# Fitting a helical minibinder to a YCII-related domain-containing protein

This site on a YCII-related domain-containing protein offers few large side chains to grip. Much of it is a helical face rich in glycine and alanine, bordered by acidic residues, a glutamine and a proline-bearing loop. The chemical problem is to bury that shallow surface while satisfying the polar groups around it, here with an 88-residue minibinder.

Target sequence: MQFMLICNESPEDFAKRTDPTDADAYWGAWGAFIGAMTEAGILRKADCLQGPQTATTLRLRSGKREVADGPFAETKEQLGGYFVIDVPDLDAALEWAAQSPSAPTGSVEIRPVVPDPACND

Starting binder: SERENLERFLRVREILPGALAYIKENKERGEEDYYEAATKPLKNFIKFTGERVEKAAKEGTMSPEIVEMFRELLKDTAEKLKEIEESQ

Backbone model:
Amino acid sequence: MQFMLICNESPEDFAKRTDPTDADAYWGAWGAFIGAMTEAGILRKADCLQGPQTATTLRLRSGKREVADGPFAETKEQLGGYFVIDVPDLDAALEWAAQSPSAPTGSVEIRPVVPDPACND
Amino acid sequence: SERENLERFLRVREILPGALAYIKENKERGEEDYYEAATKPLKNFIKFTGERVEKAAKEGTMSPEIVEMFRELLKDTAEKLKEIEESQ
Repeated sequence: MQFMLICNESPEDFAKRTDPTDADAYWGAWGAFIGAMTEAGILRKADCLQGPQTATTLRLRSGKREVADGPFAETKEQLGGYFVIDVPDLDAALEWAAQSPSAPTGSVEIRPVVPDPACND
Repeated sequence: SERENLERFLRVREILPGALAYIKENKERGEEDYYEAATKPLKNFIKFTGERVEKAAKEGTMSPEIVEMFRELLKDTAEKLKEIEESQ
């Protein structure tokens, strides 16, 4: 089964990405997590997203574009990226999600992926 | 391919110092949740990488030189992790 791991980080952790004293450790920890999933053969897709200050939100309301700077929701936890993993069940997905660097002070939302309609055949 | 094996070795070697530093720093700071969460994926990364290297050695799909480079790297990393785990 495929699950998306949606990783949200505290602002403090997110800031470590570019802090010279923290960046090597920050990216090393994420590299180890990504590496573990890769070497276990379960990782299907991953993207690291830029910070929420680069986000833009579009809505269409009453026939008009509403465009706002920032993410859809204002939260203390900030979307940092995602993984798609192929594991037997939700229990397996939870075991992997618990190993995310974002789990201790941020979060990992786990969402089953709808099978690709072209691949359902 | 031997090129792909070498590229993977270099990528693994690049990741490991930062992963160890993260674990060590969080243990020293008393950040127990970060420390606990980071230790498991590093152990898994070492374990699964080692399993793939040993399989490639048995099948002859990786040169003895690169196999030995991986073995030394993984052994050194595991020893450093054990030292962190045993520190105060």

All structures and binding changes here come from computational prediction, and none is measured. Each round compares one replacement in the binder with the template, meaning the best design so far.

## 1. P41Y

Introduce P41Y and what you get is a steep decline in predicted binding. In the template, P41 on binder helix 2 rests against target F33 and Q99. With tyrosine there, the binder cannot be placed reliably, which suggests that the ring has too little room.

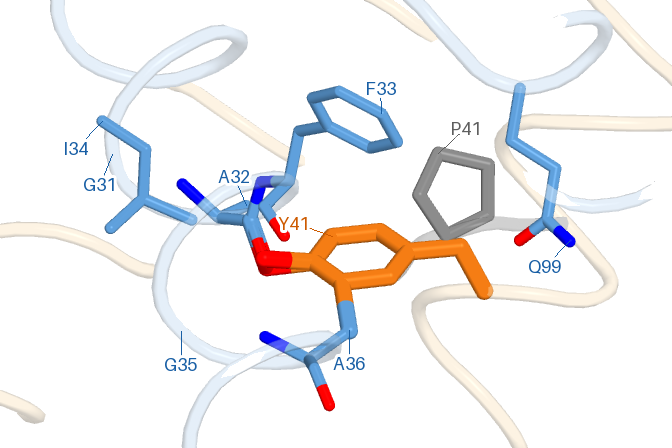
P41Y is shown near target A32, F33 and Q99, with the old side chain gray, the new one orange and target residues blue. The close-ups each come from a single predicted structure, whose polar contacts are dashed; the description keeps to bonds found in a majority of the models.

## 2. A37G

Set against the template, the A37G variant is predicted to bind less well. The alanine methyl on helix 2 meets target P104, whereas glycine only grazes target A98 and Q99. Both the missing methyl and glycine's poor helix propensity may contribute.

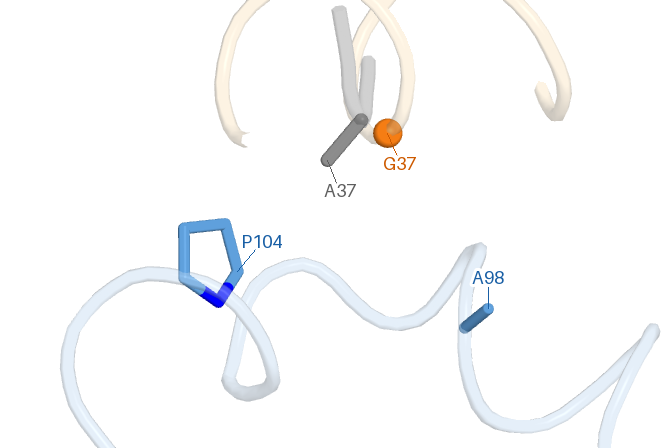
A37G is shown with target A98 and P104.

## 3. F45N

F45N seems, in the prediction, to hurt binding badly. F45 on helix 2 covers target A32, G35, A36 and E39, and asparagine leaves no dependable model of the complex. A short polar amide is probably a poor partner for this largely nonpolar patch.

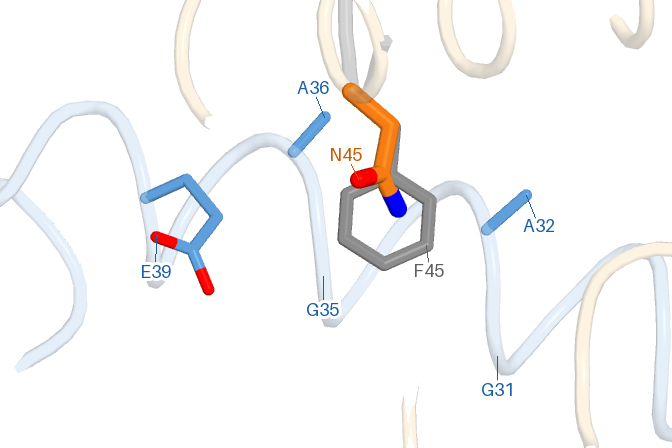
F45N is shown with target A32, G35, A36 and E39.

## 4. F45L

Introduced into the template, F45L produces a large gain in computed binding. Leucine keeps the contacts with target G35 and A36 and gives up those with A32 and E39, while binder I15 and P41 now reach target A32. The change may let both helices settle more snugly against the target. F45L is carried forward.

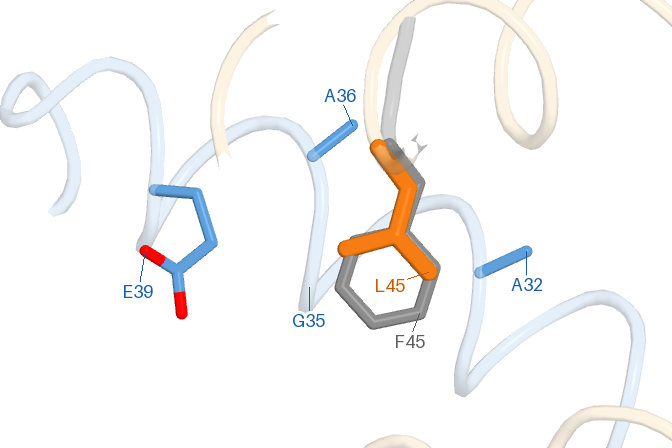
F45L is shown with target A32, G35, A36 and E39.

## 5. P41A

P41A is expected to strengthen the complex. Proline touches target A32, F33 and Q99, and alanine keeps only F33. Further along helix 2, however, binder D33 gains contact with target P104, and binder Y34 meets target D13 and hydrogen-bonds to it. Alanine restores the backbone NH that proline lacks, so a more regular helix is a plausible cause. P41A joins F45L in the template.

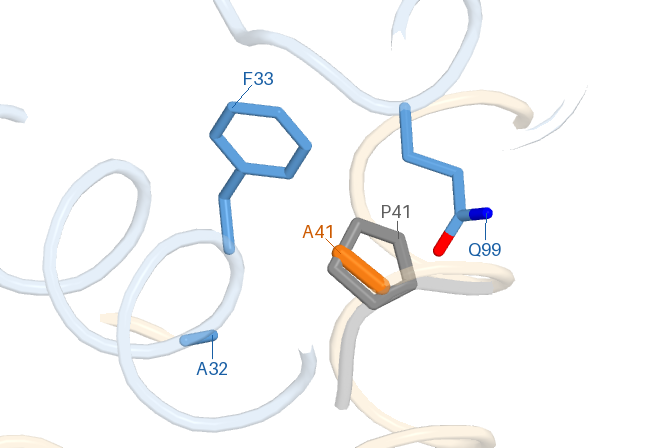
P41A is shown with target A32, F33 and Q99.

## 6. F48L

Introduce F48L and you get no real shift in predicted binding. Leucine at this helix 2 position still lies against target E39 and A40 but loses the ring's contact with target W96, which therefore appears dispensable. The template keeps F48.

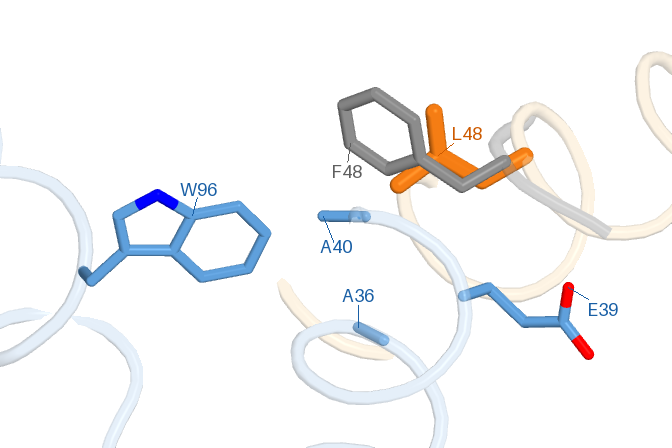
F48L is shown with target E39, A40 and W96.

## 7. L45Y

The L45Y variant is judged about equivalent to the template in modelled binding. Leucine now touches target A32, G35 and A36, and tyrosine covers these plus E39. An aromatic ring can thus fit, at least with binder A41 present, so size alone does not explain leucine's earlier advantage over phenylalanine. L45 stays.

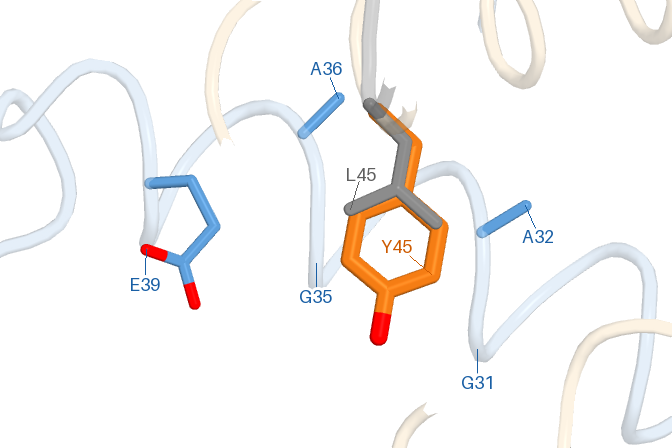
L45Y is shown with target A32, G35, A36 and E39.

## 8. A37T

A37T seems not to matter for predicted binding. In the current template A37 leans on target Q99, and threonine also reaches target P104. The added contact may be offset by the cost of a β-branched residue in a helix. Alanine is retained.

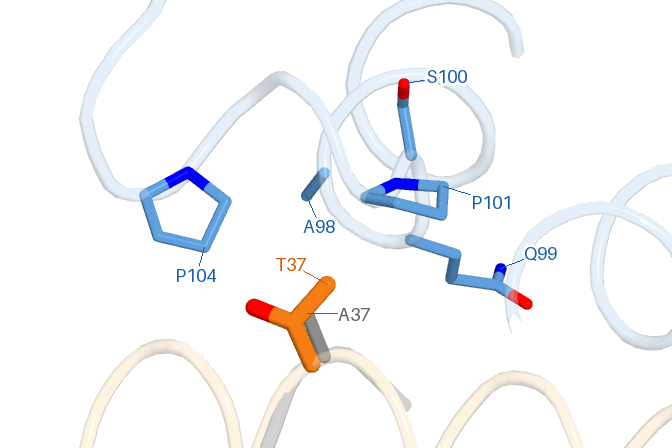
A37T is shown with target Q99, S100, P101 and P104.

## 9. A41M

Placed in the template, A41M produces a loss in computed binding. Methionine extends beyond target F33 to A29 and A32, but binder A19 loses contact with target G28, and binder R29 comes near the similarly positive target K16. The longer side chain probably shifts the binder, gaining local contact at the expense of overall fit.

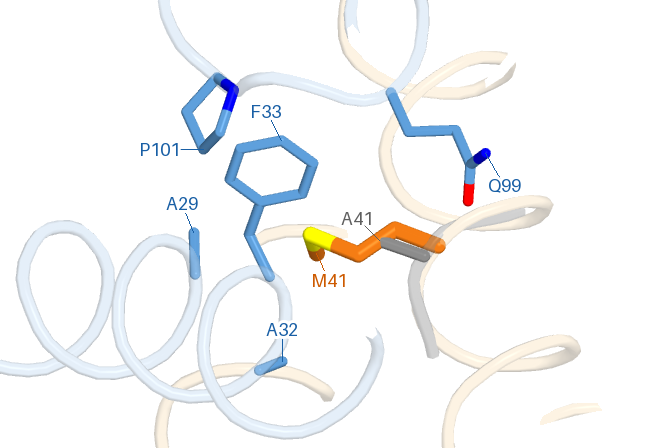
A41M is shown with target A29, A32 and F33.

## 10. I15Y

I15Y is expected to leave the complex about as strong as before. Both residues at this helix 1 position cover target G31 and A32, and tyrosine adds a hydrogen bond to the G31 backbone. That bond may merely repay the cost of removing water from the partners. I15 remains.

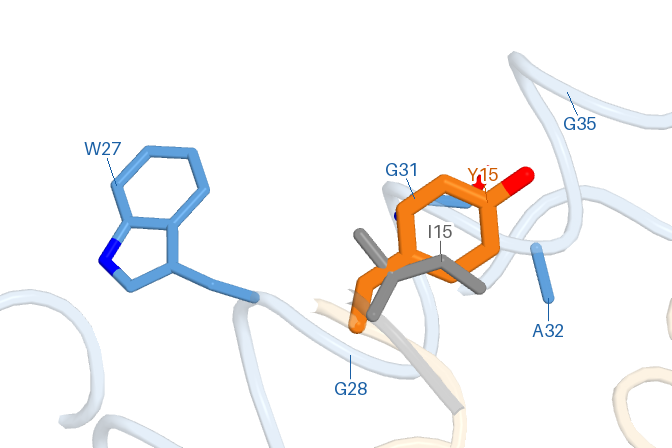
I15Y is shown with target G28, G31 and A32.

## 11. A41W

Introduce A41W and predicted binding falls sharply. Alanine fits against target F33, but tryptophan yields no trustworthy bound arrangement. Together with the tyrosine and methionine results, this points to a tight space at binder position 41.

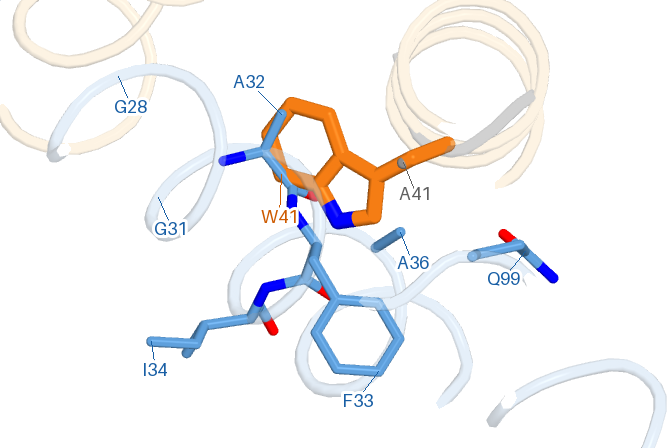
A41W, laid onto the template's pose, is shown with target A32, F33, A36 and Q99.

## 12. K40Y

Compared with the template, the K40Y variant comes out about level in computed binding. Tyrosine preserves this helix 2 position's contact with target Q99 and adds a hydrogen bond to target E95. Water probably competes well for that carboxylate, limiting the bond's value. K40 is kept.

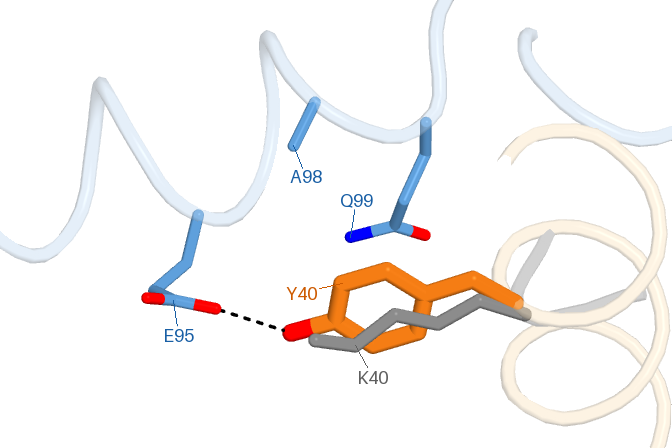
K40Y is shown with target E95, A98 and Q99.

## 13. L42F

L42F appears to make little difference to modelled binding. Leucine and phenylalanine each only brush target A32, so this helix 2 position seems to lie outside the main contact surface. The template is unchanged.

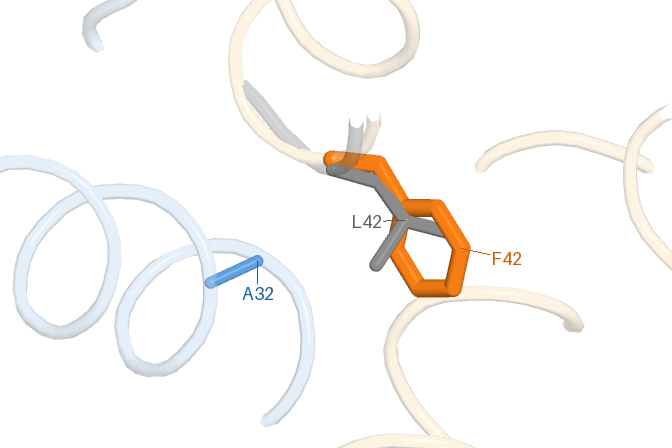
L42F is shown with target A32.

## 14. Y22I

Introduced into the template, Y22I produces a large loss in predicted binding. Like tyrosine, isoleucine on helix 1 touches target A25 and A29. Elsewhere, binder A19 loses its packing with target G28, as does binder Y34 with target D13. The broad tyrosine ring may hold the helices in a position that a shorter, branched side chain cannot maintain.

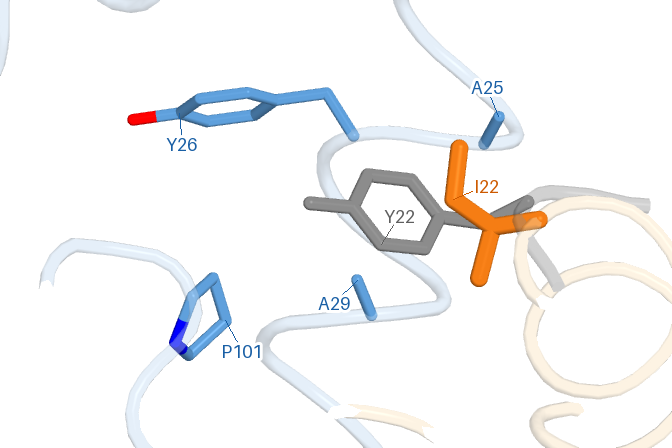
Y22I is shown with target A25, Y26, A29 and P101.

## 15. T49K

T49K is expected to leave the strength of the complex essentially unchanged. Threonine on helix 2 scarcely reaches target E39, while lysine lies along it and forms a salt bridge. Binder R52 also gains a hydrogen bond to the E39 backbone. Since binder R8 and R52 already pair with that glutamate, another positive charge may be redundant. T49 stays.

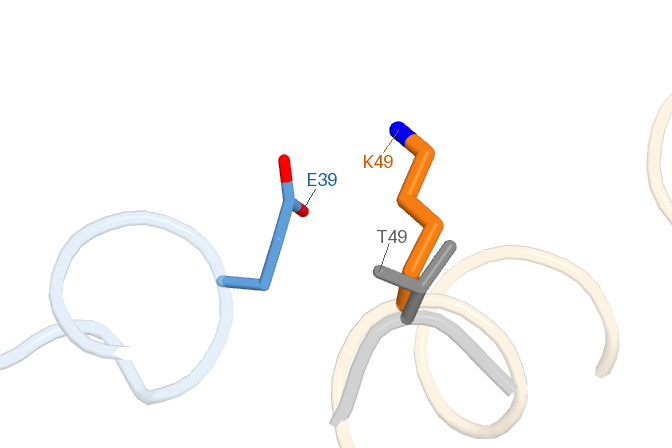
T49K is shown with target E39.

## 16. A37V

Introduce A37V and computed binding holds about steady. Valine keeps alanine's contact with target Q99 and adds S100 and P104. As with threonine, touching more of the loop brings no evident benefit, and the template keeps A37.

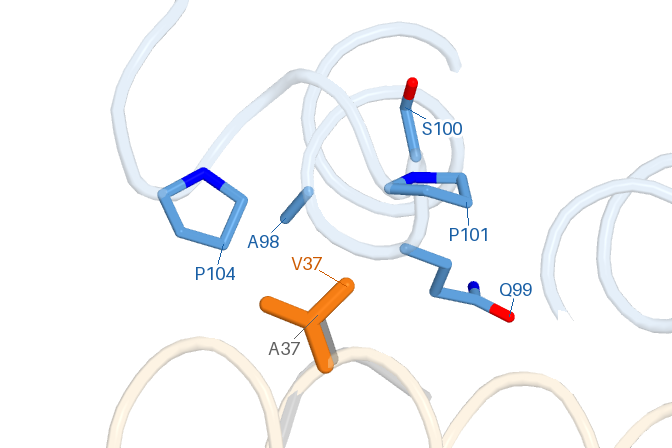
A37V is shown with target Q99, S100 and P104.

## 17. Y22R

Against the template, the Y22R variant is judged worse in predicted binding. Arginine still contacts target A25 and A29, but binder Y34 again loses its packing against target D13. The penalty is milder than for isoleucine, perhaps because the long side chain partly substitutes for the ring and lets binder A19 stay on target G28.

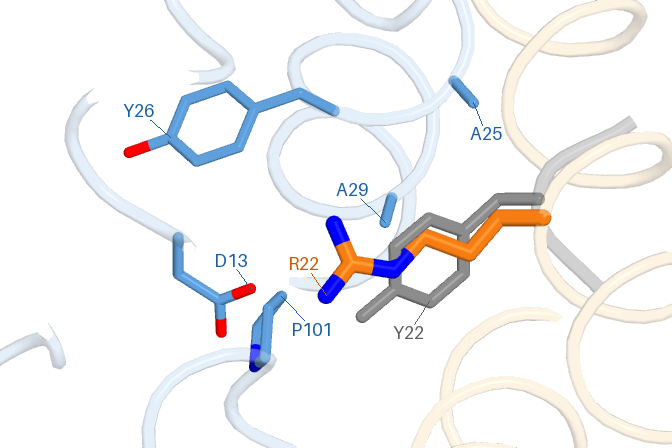
Y22R is shown with target D13, A25 and A29.

## 18. A19R

A19R seems to hurt modelled binding severely. A19 on helix 1 sits against target G28, and the arginine variant has no reliably predicted placement. Because glycine has no side chain, the helices can approach closely here, probably leaving no space for a long, charged residue.

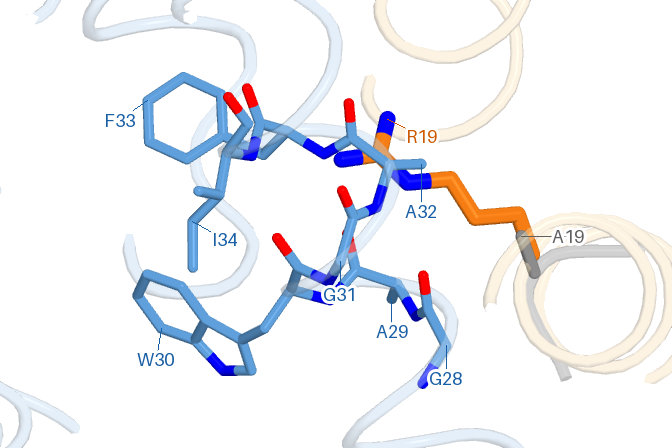
A19R, laid onto the template's pose, is shown with target G28, A29, G31 and A32.

## 19. A19Y

Placed in the template, A19Y produces a heavy loss in computed binding. Where alanine fits against target G28, tyrosine leaves the bound arrangement uncertain. A neutral ring fares much like arginine, so bulk is a likelier cause than charge.

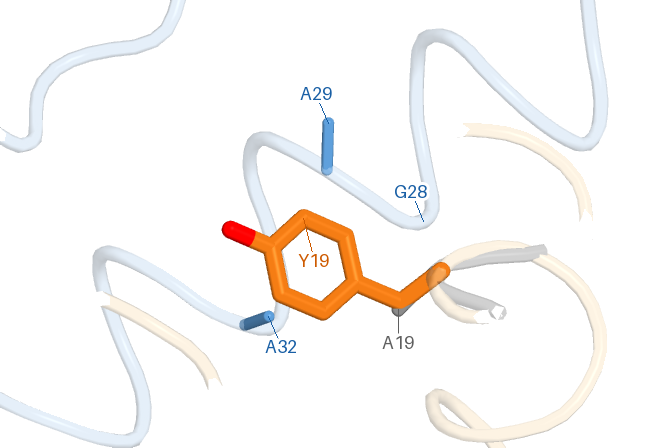
A19Y is shown with target G28, A29 and A32.

## The resulting design

The best design is the template from round 5, carrying F45L/P41A. It is predicted to bind far better than the start, and its interface is modelled with confidence.

Final binder: SERENLERFLRVREILPGALAYIKENKERGEEDYYEAATKALKNLIKFTGERVEKAAKEGTMSPEIVEMFRELLKDTAEKLKEIEESQ

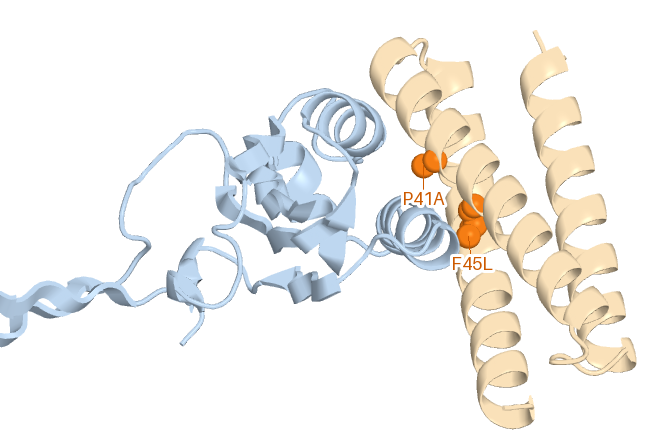
The whole final complex is shown with the target pale blue, the binder pale orange and the side chains from F45L/P41A as orange spheres.

## What this target wants from a binder

The predictions favor two helices lying close against the target, with small residues at the tightest points. Alanine suits binder position 19, opposite target G28, and position 41, opposite target F33. Binder position 37 appears to need at least a methyl group near target Q99 and P104, with alanine, threonine and valine serving about equally.

Larger side chains belong around these points. The predictions prefer tyrosine at binder position 22, over target A25 and A29, and leucine or tyrosine at position 45, over target G35 and A36. Binder position 15 accepts isoleucine or tyrosine, and position 48 phenylalanine or leucine.

At the polar border, binder Y34 hydrogen-bonds to target D13 and T105, binder N44 does so to target Q99, and binder R8 and R52 form salt bridges with target E39. No round replaces these residues, so their individual worth is untested.

The predictions argue against bulk at binder positions 19 and 41, proline at 41, glycine at 37, asparagine at 45, and isoleucine or arginine at 22. Extra hydrogen bonds or salt bridges from positions 15, 40 and 49 bring no computed gain, so a close fit between the helices appears to deserve attention first.